Interviewer: One glutamate stands out on our target, a SnoaL-like domain-containing protein from Salinicoccus: it hydrogen-bonds to both the backbone and a side chain of the starting 65-residue minibinder.

The target is: MTDPVSRKKIEVFFATYENQFNSALKGKADFGRIAELYAGAFIAADPAGVMTGENNEEFQVNMAKGYEYYRSIGTVRMECEGVEITELGDVHAVAHVMWNAVCIKDGEEVSIPFENHYLMHLKDEGPVVFGWVAGDEAALLKENGII

The starting binder is: MALLPFFGLVFIYLPNRPELKKFLDAHKKGKKFKVPFDFSDDQIELLEHYDAFFDKLDEEEEKKQ

Predicted starting complex, target first:
Amino acid sequence: MTDPVSRKKIEVFFATYENQFNSALKGKADFGRIAELYAGAFIAADPAGVMTGENNEEFQVNMAKGYEYYRSIGTVRMECEGVEITELGDVHAVAHVMWNAVCIKDGEEVSIPFENHYLMHLKDEGPVVFGWVAGDEAALLKENGII
Amino acid sequence: MALLPFFGLVFIYLPNRPELKKFLDAHKKGKKFKVPFDFSDDQIELLEHYDAFFDKLDEEEEKKQ
């Protein structure tokens, strides 16, 4: 059972994450502030494999380019639908986050739900993400006619 | 499609772009080029979308200079 204080901190974290993502989609990003959501180093995985990364200027440049792409395929907002938490000792957790992406396709809104899993470090100054596992983005885009 | 983390396949693509461009070129020619990733056919299709988009973006940046 996740204690109420830790659960609240993680919920607030993902509300911030949601807000920062949506600001970035509108071209109003502060990538320095977005980078503060992440640890100094992290692991990212999806069905193709695993990568490591560092929280540096290249990371921020790549974030900006990623948002350029997501705007180009019609993404207008991202909604956090819920968070489930699995504790890993006293200062770590996995946040299972249910997202809903909203894209415009042929003049209509398309809602694309998906789940990502975030490795969280509950630091005294606030949570940070030090890793994540994503699902099959390519399959989702194809299933929804985006690609 | 917005990926959350927005660092799904595009996160693999951008840091590895030169190698993945060679991989995609080989794939188009029906040839193999080894990479440390196990891409599905759907993922290769998405990588081709990235390749086209970012090449176009680079061309636009070059014209501004």

Designer: That is the target's Glu137. All structures and binding changes here are computed, not measured. Edited residues are the binder's, and the partners they touch are the target's.

Interviewer: Take histidine in place of Leu4, which touches Tyr17, Trp99 and Phe114, and lysine in place of Val10, which touches Tyr70. How does this candidate stack up against the start?

Designer: Behind it in predicted binding. His4 meets Phe21 and Phe114, Lys10 finds no steady partner, and the binder shifts. Lysine may suit this aromatic patch poorly.

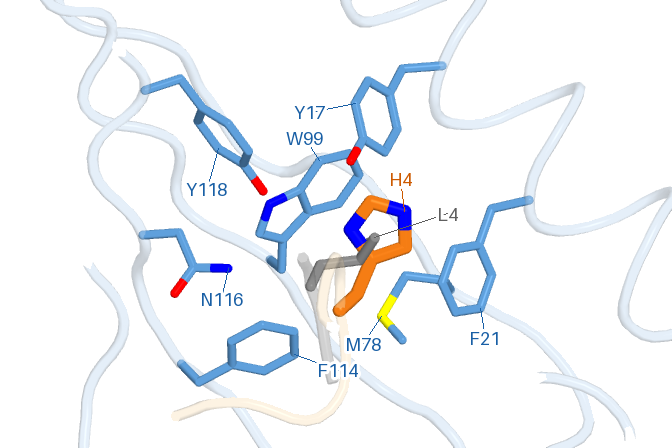
Histidine (orange, new) in place of Leu4 (gray, old), with target residues including Tyr17 and Phe114 in blue. Dashes in these pictures mark polar contacts in a single prediction; some don't hold up in repeat predictions, and the text doesn't count them.

Interviewer: Is the binder stickier with tyrosine in place of Phe37, which grazes Ala48 and Val50, and leucine in place of Gln43, which hydrogen-bonds to Asp46?

Designer: No, less sticky by prediction. The binder moves, Tyr37 reaches Met51, and Leu43 touches only Ala138. Losing the Asp46 bond plausibly hurts.

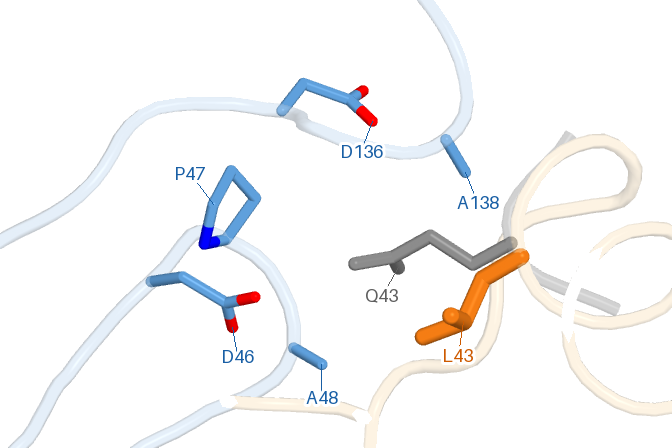
Leucine in place of Gln43, near target Asp46 and Ala138.

Interviewer: Does alanine in place of Gly8, which brushes Tyr70 and Glu137, with arginine in place of Phe37, weaken binding?

Designer: Yes, it is predicted weaker. Arg37 meets Ala48 and Met51, but binder Leu9 loses its backbone bond to Glu137, perhaps because neighbouring Ala8 restricts the loop.

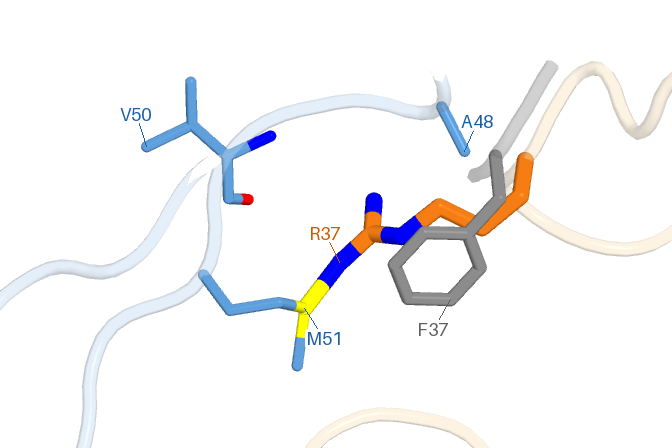
Arginine in place of Phe37, near target Ala48 and Met51.

Interviewer: Consider isoleucine in place of Val10, tryptophan in place of Phe11, tyrosine in place of Phe37 and arginine in place of Phe54. Phe11 touches Phe42, Met51 and Phe59; Phe54 touches Lys65 and Tyr69. Is binding lost?

Designer: No, predicted binding is preserved, though the start remains our working design. Ile10 and Trp11 largely disengage, while Tyr37 meets Ala48 and Met51. Arg54 salt-bridges to Glu68 but approaches positive Lys65. Gains and losses may cancel.

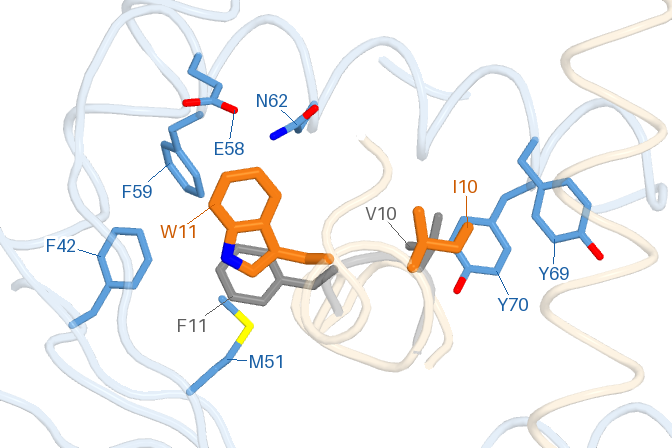
Tryptophan in place of Phe11 and isoleucine in place of Val10, with target Phe59 and Tyr70.

Interviewer: How does leucine in place of Asn16, which grazes Met51, compare when paired with tyrosine in place of Leu46, which nestles against Glu137, Ala138, Leu141 and Ile147?

Designer: It is predicted to trail. Leu16 engages Met51, and Tyr46 hydrogen-bonds to Glu137. However, binder Asp42 and His49 lose packing, suggesting the ring displaces its neighbours.

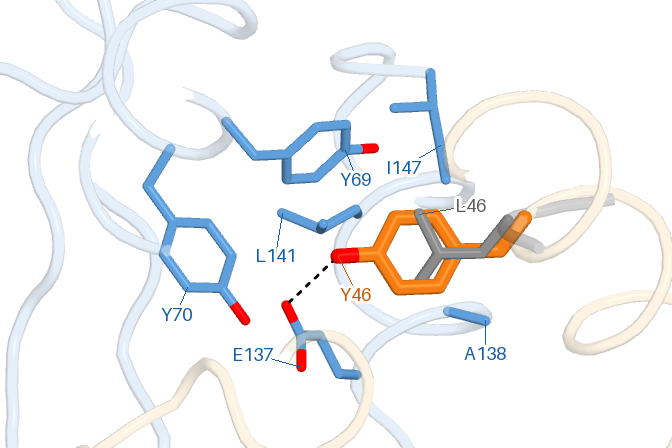
Tyrosine in place of Leu46, near target Tyr69 and Glu137.

Interviewer: Is it stickier with glycine in place of both Leu3, which skims Phe21, Tyr70 and Phe114, and Pro5, which touches Asn116 and Tyr118?

Designer: Yes, predicted stickier, and this becomes the working design. Gly3's backbone bonds to Tyr38, and binder Phe6 reaches Met78 and Phe114. Added flexibility probably lets the loop resettle.

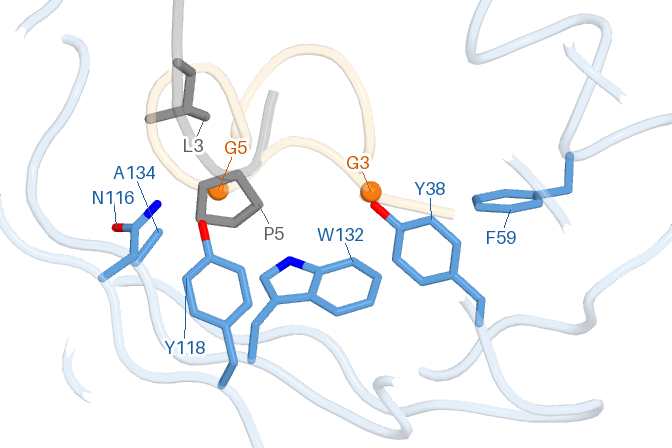
Glycine in place of Leu3 and Pro5, old binder overlaid on the new pose, near target Tyr38 and Asn116.

Interviewer: Does binding weaken with phenylalanine in place of Ala2, now against Trp132, and methionine in place of Phe6, against Met78, Ala101 and Phe114?

Designer: No, modelled binding is unchanged, and neither is kept. Phe2 makes only glancing contact, while Met6 retains Met78 and Phe114 and adds aromatic partners, apparently an adequate hydrophobic substitute.

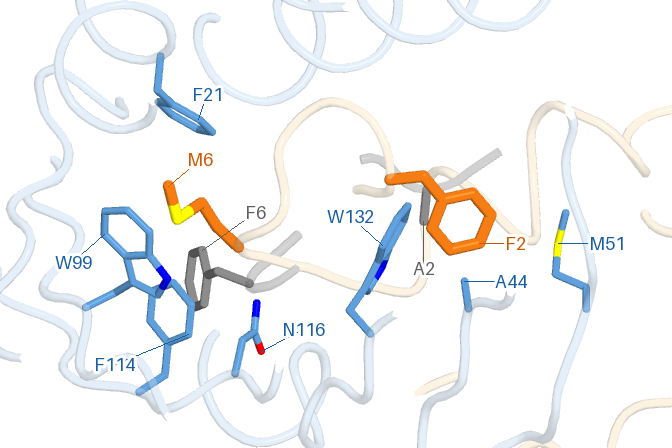
Methionine in place of Phe6 and phenylalanine in place of Ala2, with target Phe114 and Trp132.

Interviewer: Is binding lost with tyrosine in place of Phe39, which rests on Ala48, and isoleucine in place of Leu46, beside Glu137 and Leu141?

Designer: Yes, predicted binding falls sharply. Tyr39 keeps Ala48, but Ile46 loses Glu137 and Leu141. Either the added hydroxyl or the altered branching could be responsible.

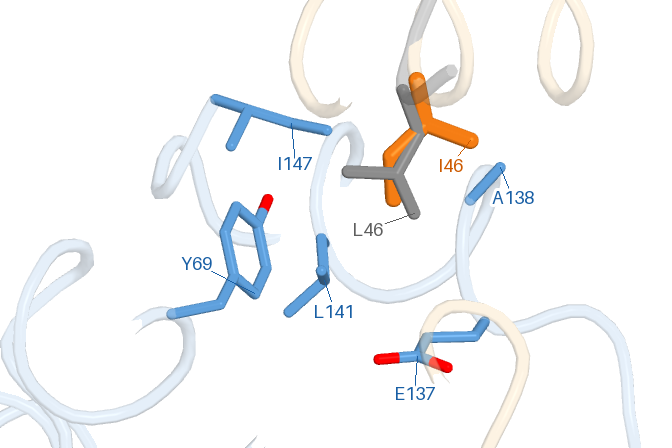
Isoleucine in place of Leu46, with target Glu137 and Leu141.

Interviewer: Take phenylalanine in place of both Leu4 and Leu9, methionine in place of Phe6 and lysine in place of Phe11. Leu4 now touches Phe21 and Tyr67; Phe11 touches Asn62, Met63 and Gly66. Where does this candidate stand?

Designer: Behind the working design, by prediction. The binder shifts and Phe4 finds Tyr70, but the other new residues hardly engage. Loosening of the binder's first helix may explain it.

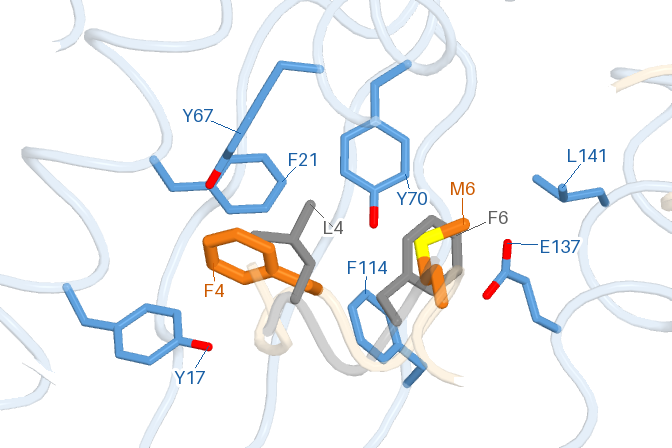
Phenylalanine in place of Leu4 and methionine in place of Phe6, with target Tyr70 and Glu137.

Interviewer: Is it stickier with leucine in place of Ala2, methionine in place of Gly3, and histidine in place of both Phe7 and Leu46? Gly3 bonds to Tyr38, and Phe7 touches Tyr70 and Glu137.

Designer: No, it is predicted far less sticky. Leu2 reaches Glu137 and His46 bonds to Tyr69, but Met3 and His7 scarcely touch the target. Polar rings replacing hydrophobic groups may unseat the binder.

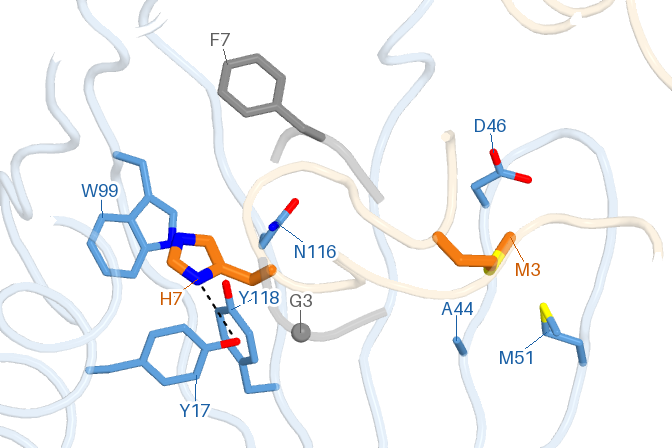
Histidine in place of Phe7 and methionine in place of Gly3, old binder overlaid, with target Tyr17 and Trp99.

Interviewer: Is it weaker with tyrosine in place of Phe11, against Asn62, Met63 and Gly66, and leucine in place of Tyr50, against Tyr69?

Designer: No, predicted stronger, and both carry forward. Tyr11 lies against Gly66 and Tyr70, and Leu50 keeps Tyr69. The target's glycine probably leaves room for a ring, though neither edit earns sole credit.

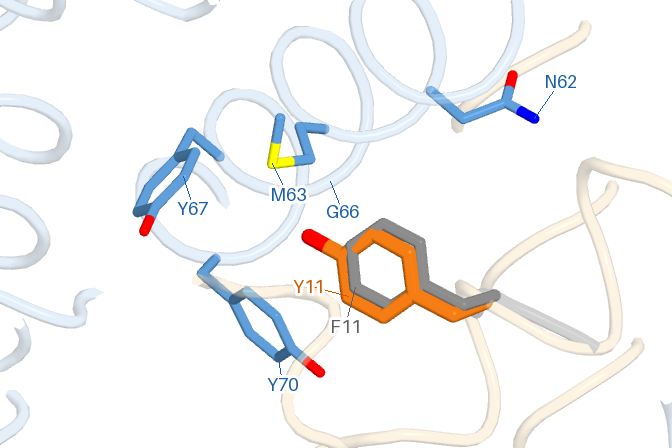
Tyrosine in place of Phe11, near target Gly66 and Tyr70.

Interviewer: Is binding lost with histidine in place of Pro15, which touches Met51, and isoleucine in place of Leu46?

Designer: No, it holds in the prediction, and the working design stays. His15 keeps Met51, and Ile46 retains Leu141 this time. Isoleucine's earlier setback may therefore reflect its context or the accompanying Tyr39.

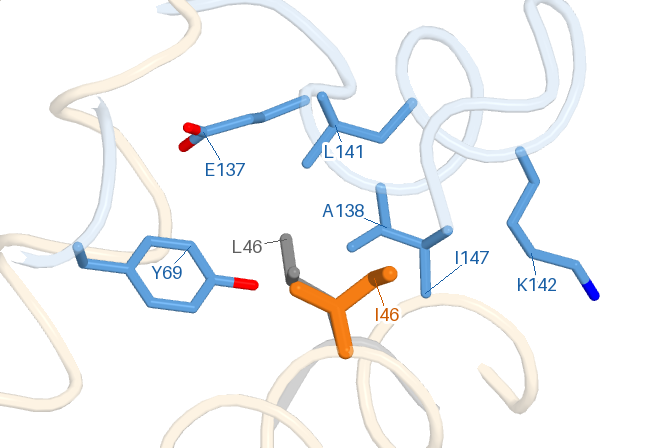
Isoleucine in place of Leu46, near target Leu141 and Ile147.

Interviewer: How does the binder compare with histidine in place of both Leu4, now against Tyr17, and Glu45, salt-bridged to Lys142?

Designer: Roughly level by prediction, so neither is adopted. His4 hydrogen-bonds to Tyr17 and Tyr67, possibly offsetting the salt bridge lost as His45 turns to Ile147.

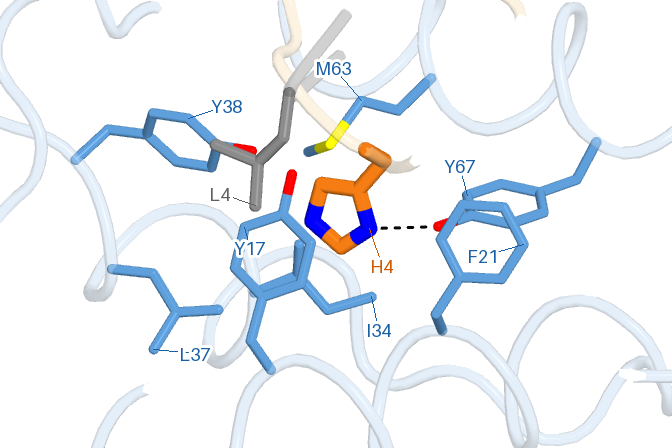
Histidine in place of Leu4, near target Tyr17 and Tyr67.

Interviewer: Consider methionine in place of Gly5, isoleucine in place of Leu14, tryptophan in place of Phe37 and glutamate in place of Asp38. Their respective partners include Asn116, Asn62, Met51 and Ala48. Is that stickier?

Designer: No, computed binding drops. Ile14 and Glu38 keep their partners, Trp37 moves to Ala48 and Gly49, and Met5 loses the backbone bond to Asn116. The loop may accommodate its bulk poorly.

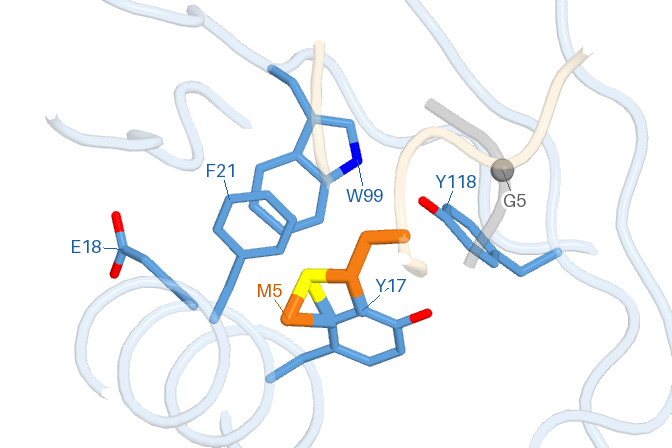
Methionine in place of Gly5, old binder overlaid, with target Tyr17 and Trp99.

Interviewer: Take proline in place of Leu4, glutamate in place of Gly5, lysine in place of Phe6 and phenylalanine in place of Leu14. Phe6 touches Phe114; Leu14 touches Asn62 and Lys65. Is binding weaker?

Designer: Yes, predicted much weaker. Pro4 and Glu5 reach Tyr17 and Lys6's backbone bonds to Tyr70, but Phe14 disengages and binder Leu9 releases Glu137. Placing charges among aromatic residues is probably costly.

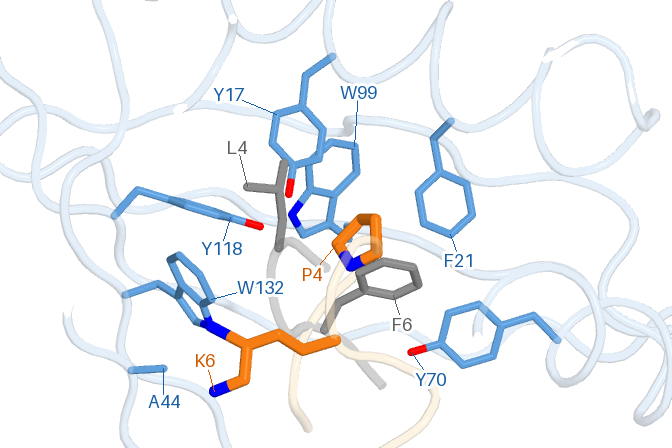
Lysine in place of Phe6 and proline in place of Leu4, old binder overlaid, with target Tyr17 and Tyr70.

Interviewer: Is binding lost with leucine in place of both Gly3, which brushes Tyr38 and Trp132, and Asp42, salt-bridged to Lys142?

Designer: Yes, predicted binding declines. Leu3 gains Tyr70, Phe114 and Leu141. Leu42 touches Lys142 but cannot pair with its charge, which may outweigh that gain.

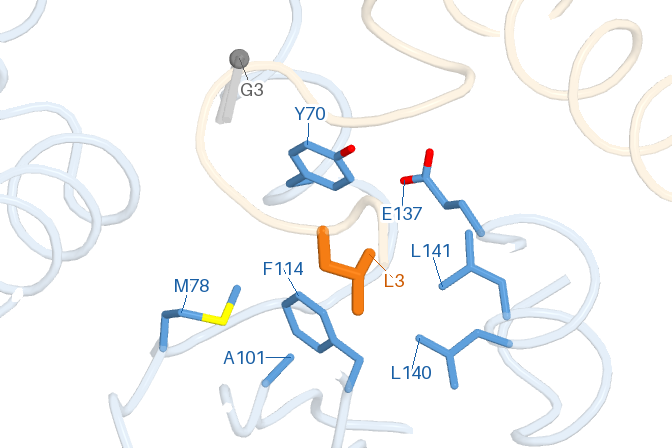
Leucine in place of Gly3, old binder overlaid, near target Tyr70 and Phe114.

Interviewer: How does isoleucine in place of Phe6, against Phe114, stack up alongside aspartate in place of Glu45, paired with Lys142?

Designer: About level in the prediction, and neither is kept. Ile6 holds Phe114 and adds Glu137 and Leu140, while Asp45 retains the salt bridge. Similar chemistry seems to suffice.

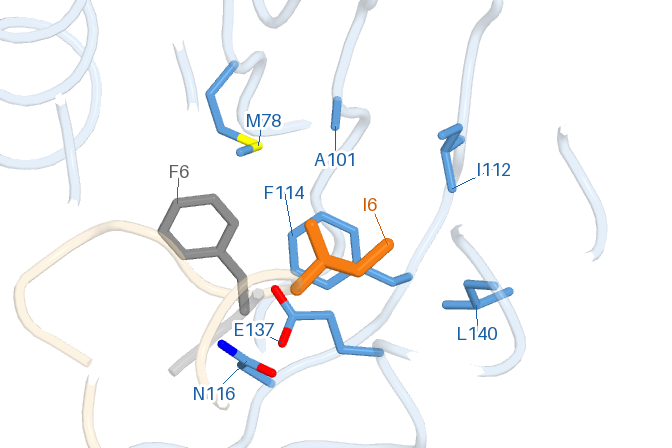
Isoleucine in place of Phe6, near target Phe114 and Leu140.

Interviewer: Is it stickier with proline in place of both Leu4 and Phe6, lysine in place of Asp38 and methionine in place of Leu50? They currently meet Tyr17, Phe114, Ala48 and Tyr69, respectively.

Designer: Yes, predicted stickier, and all carry forward. Pro4's backbone bonds to Tyr17, which Pro6 only grazes, while Lys38 and Met50 keep their partners. The contacts explain little, though prolines may stiffen the loop usefully.

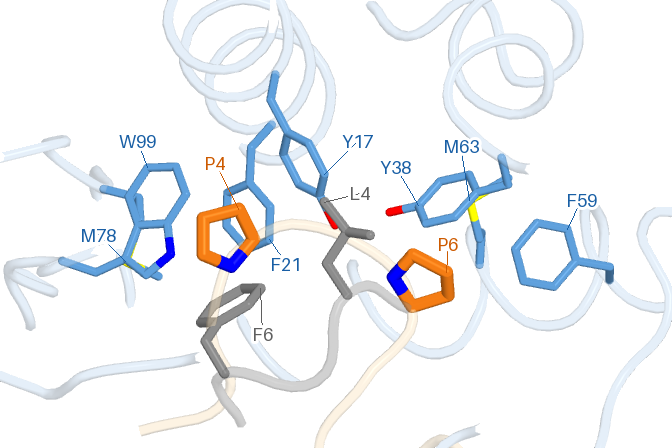
Proline in place of Phe6 and Leu4, old binder overlaid, with target Tyr17 and Phe21.

Interviewer: Does binding weaken with proline in place of Lys38, backbone-bonded to Ala48, and tryptophan in place of Phe53, against Glu68, Tyr69 and Ser72?

Designer: Yes, the predicted loss is large. Trp53 drops Glu68, Pro38 loses the Ala48 bond, and binder Gln43 releases Asp46. Proline's lack of a backbone amide hydrogen is a plausible cause.

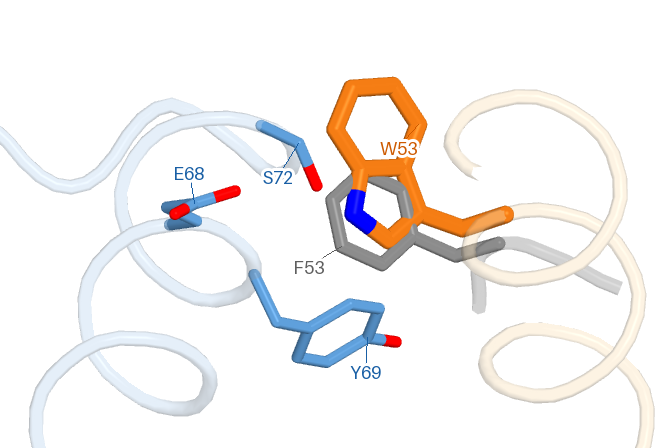
Tryptophan in place of Phe53, with target Glu68, Tyr69 and Ser72.

Interviewer: Which design is best overall?

Designer: The one carrying Gly3, Pro4, Gly5, Pro6, Tyr11, Lys38 and Met50. It has a confidently modelled interface and is predicted to bind far better than the start.

Its sequence is: MAGPGPFGLVYIYLPNRPELKKFLDAHKKGKKFKVPFKFSDDQIELLEHMDAFFDKLDEEEEKKQ

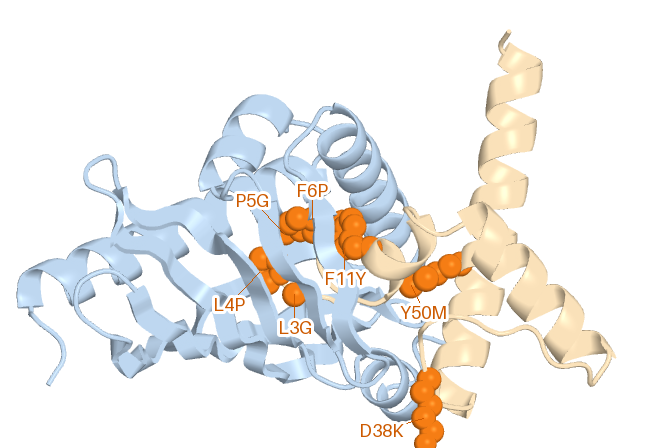
The final complex, target pale blue and binder pale orange, with side chains changed from the start as orange spheres.

Interviewer: What does this target want from a binder?

Designer: The predictions favor hydrophobic and aromatic side chains along the target helix from Asn62 to Ser72, supplied by binder Val10, Tyr11, Leu14, Met50, Phe53 and Phe54. They also favor an aliphatic residue at binder position 46 against Leu141 and Ile147, an acid at 42 facing Lys142, and Gln43 bonding to Asp46. Backbone bonds run from binder positions 9 and 38 to Glu137 and Ala48, and the opening loop does best with glycines at 3 and 5 alternating with prolines.

They disfavor proline at binder position 38, polar rings at 46, bulk at 3 or 5, and charges at 5, 6, 10 or 11. Every candidate combines edits, so each preference remains an inference.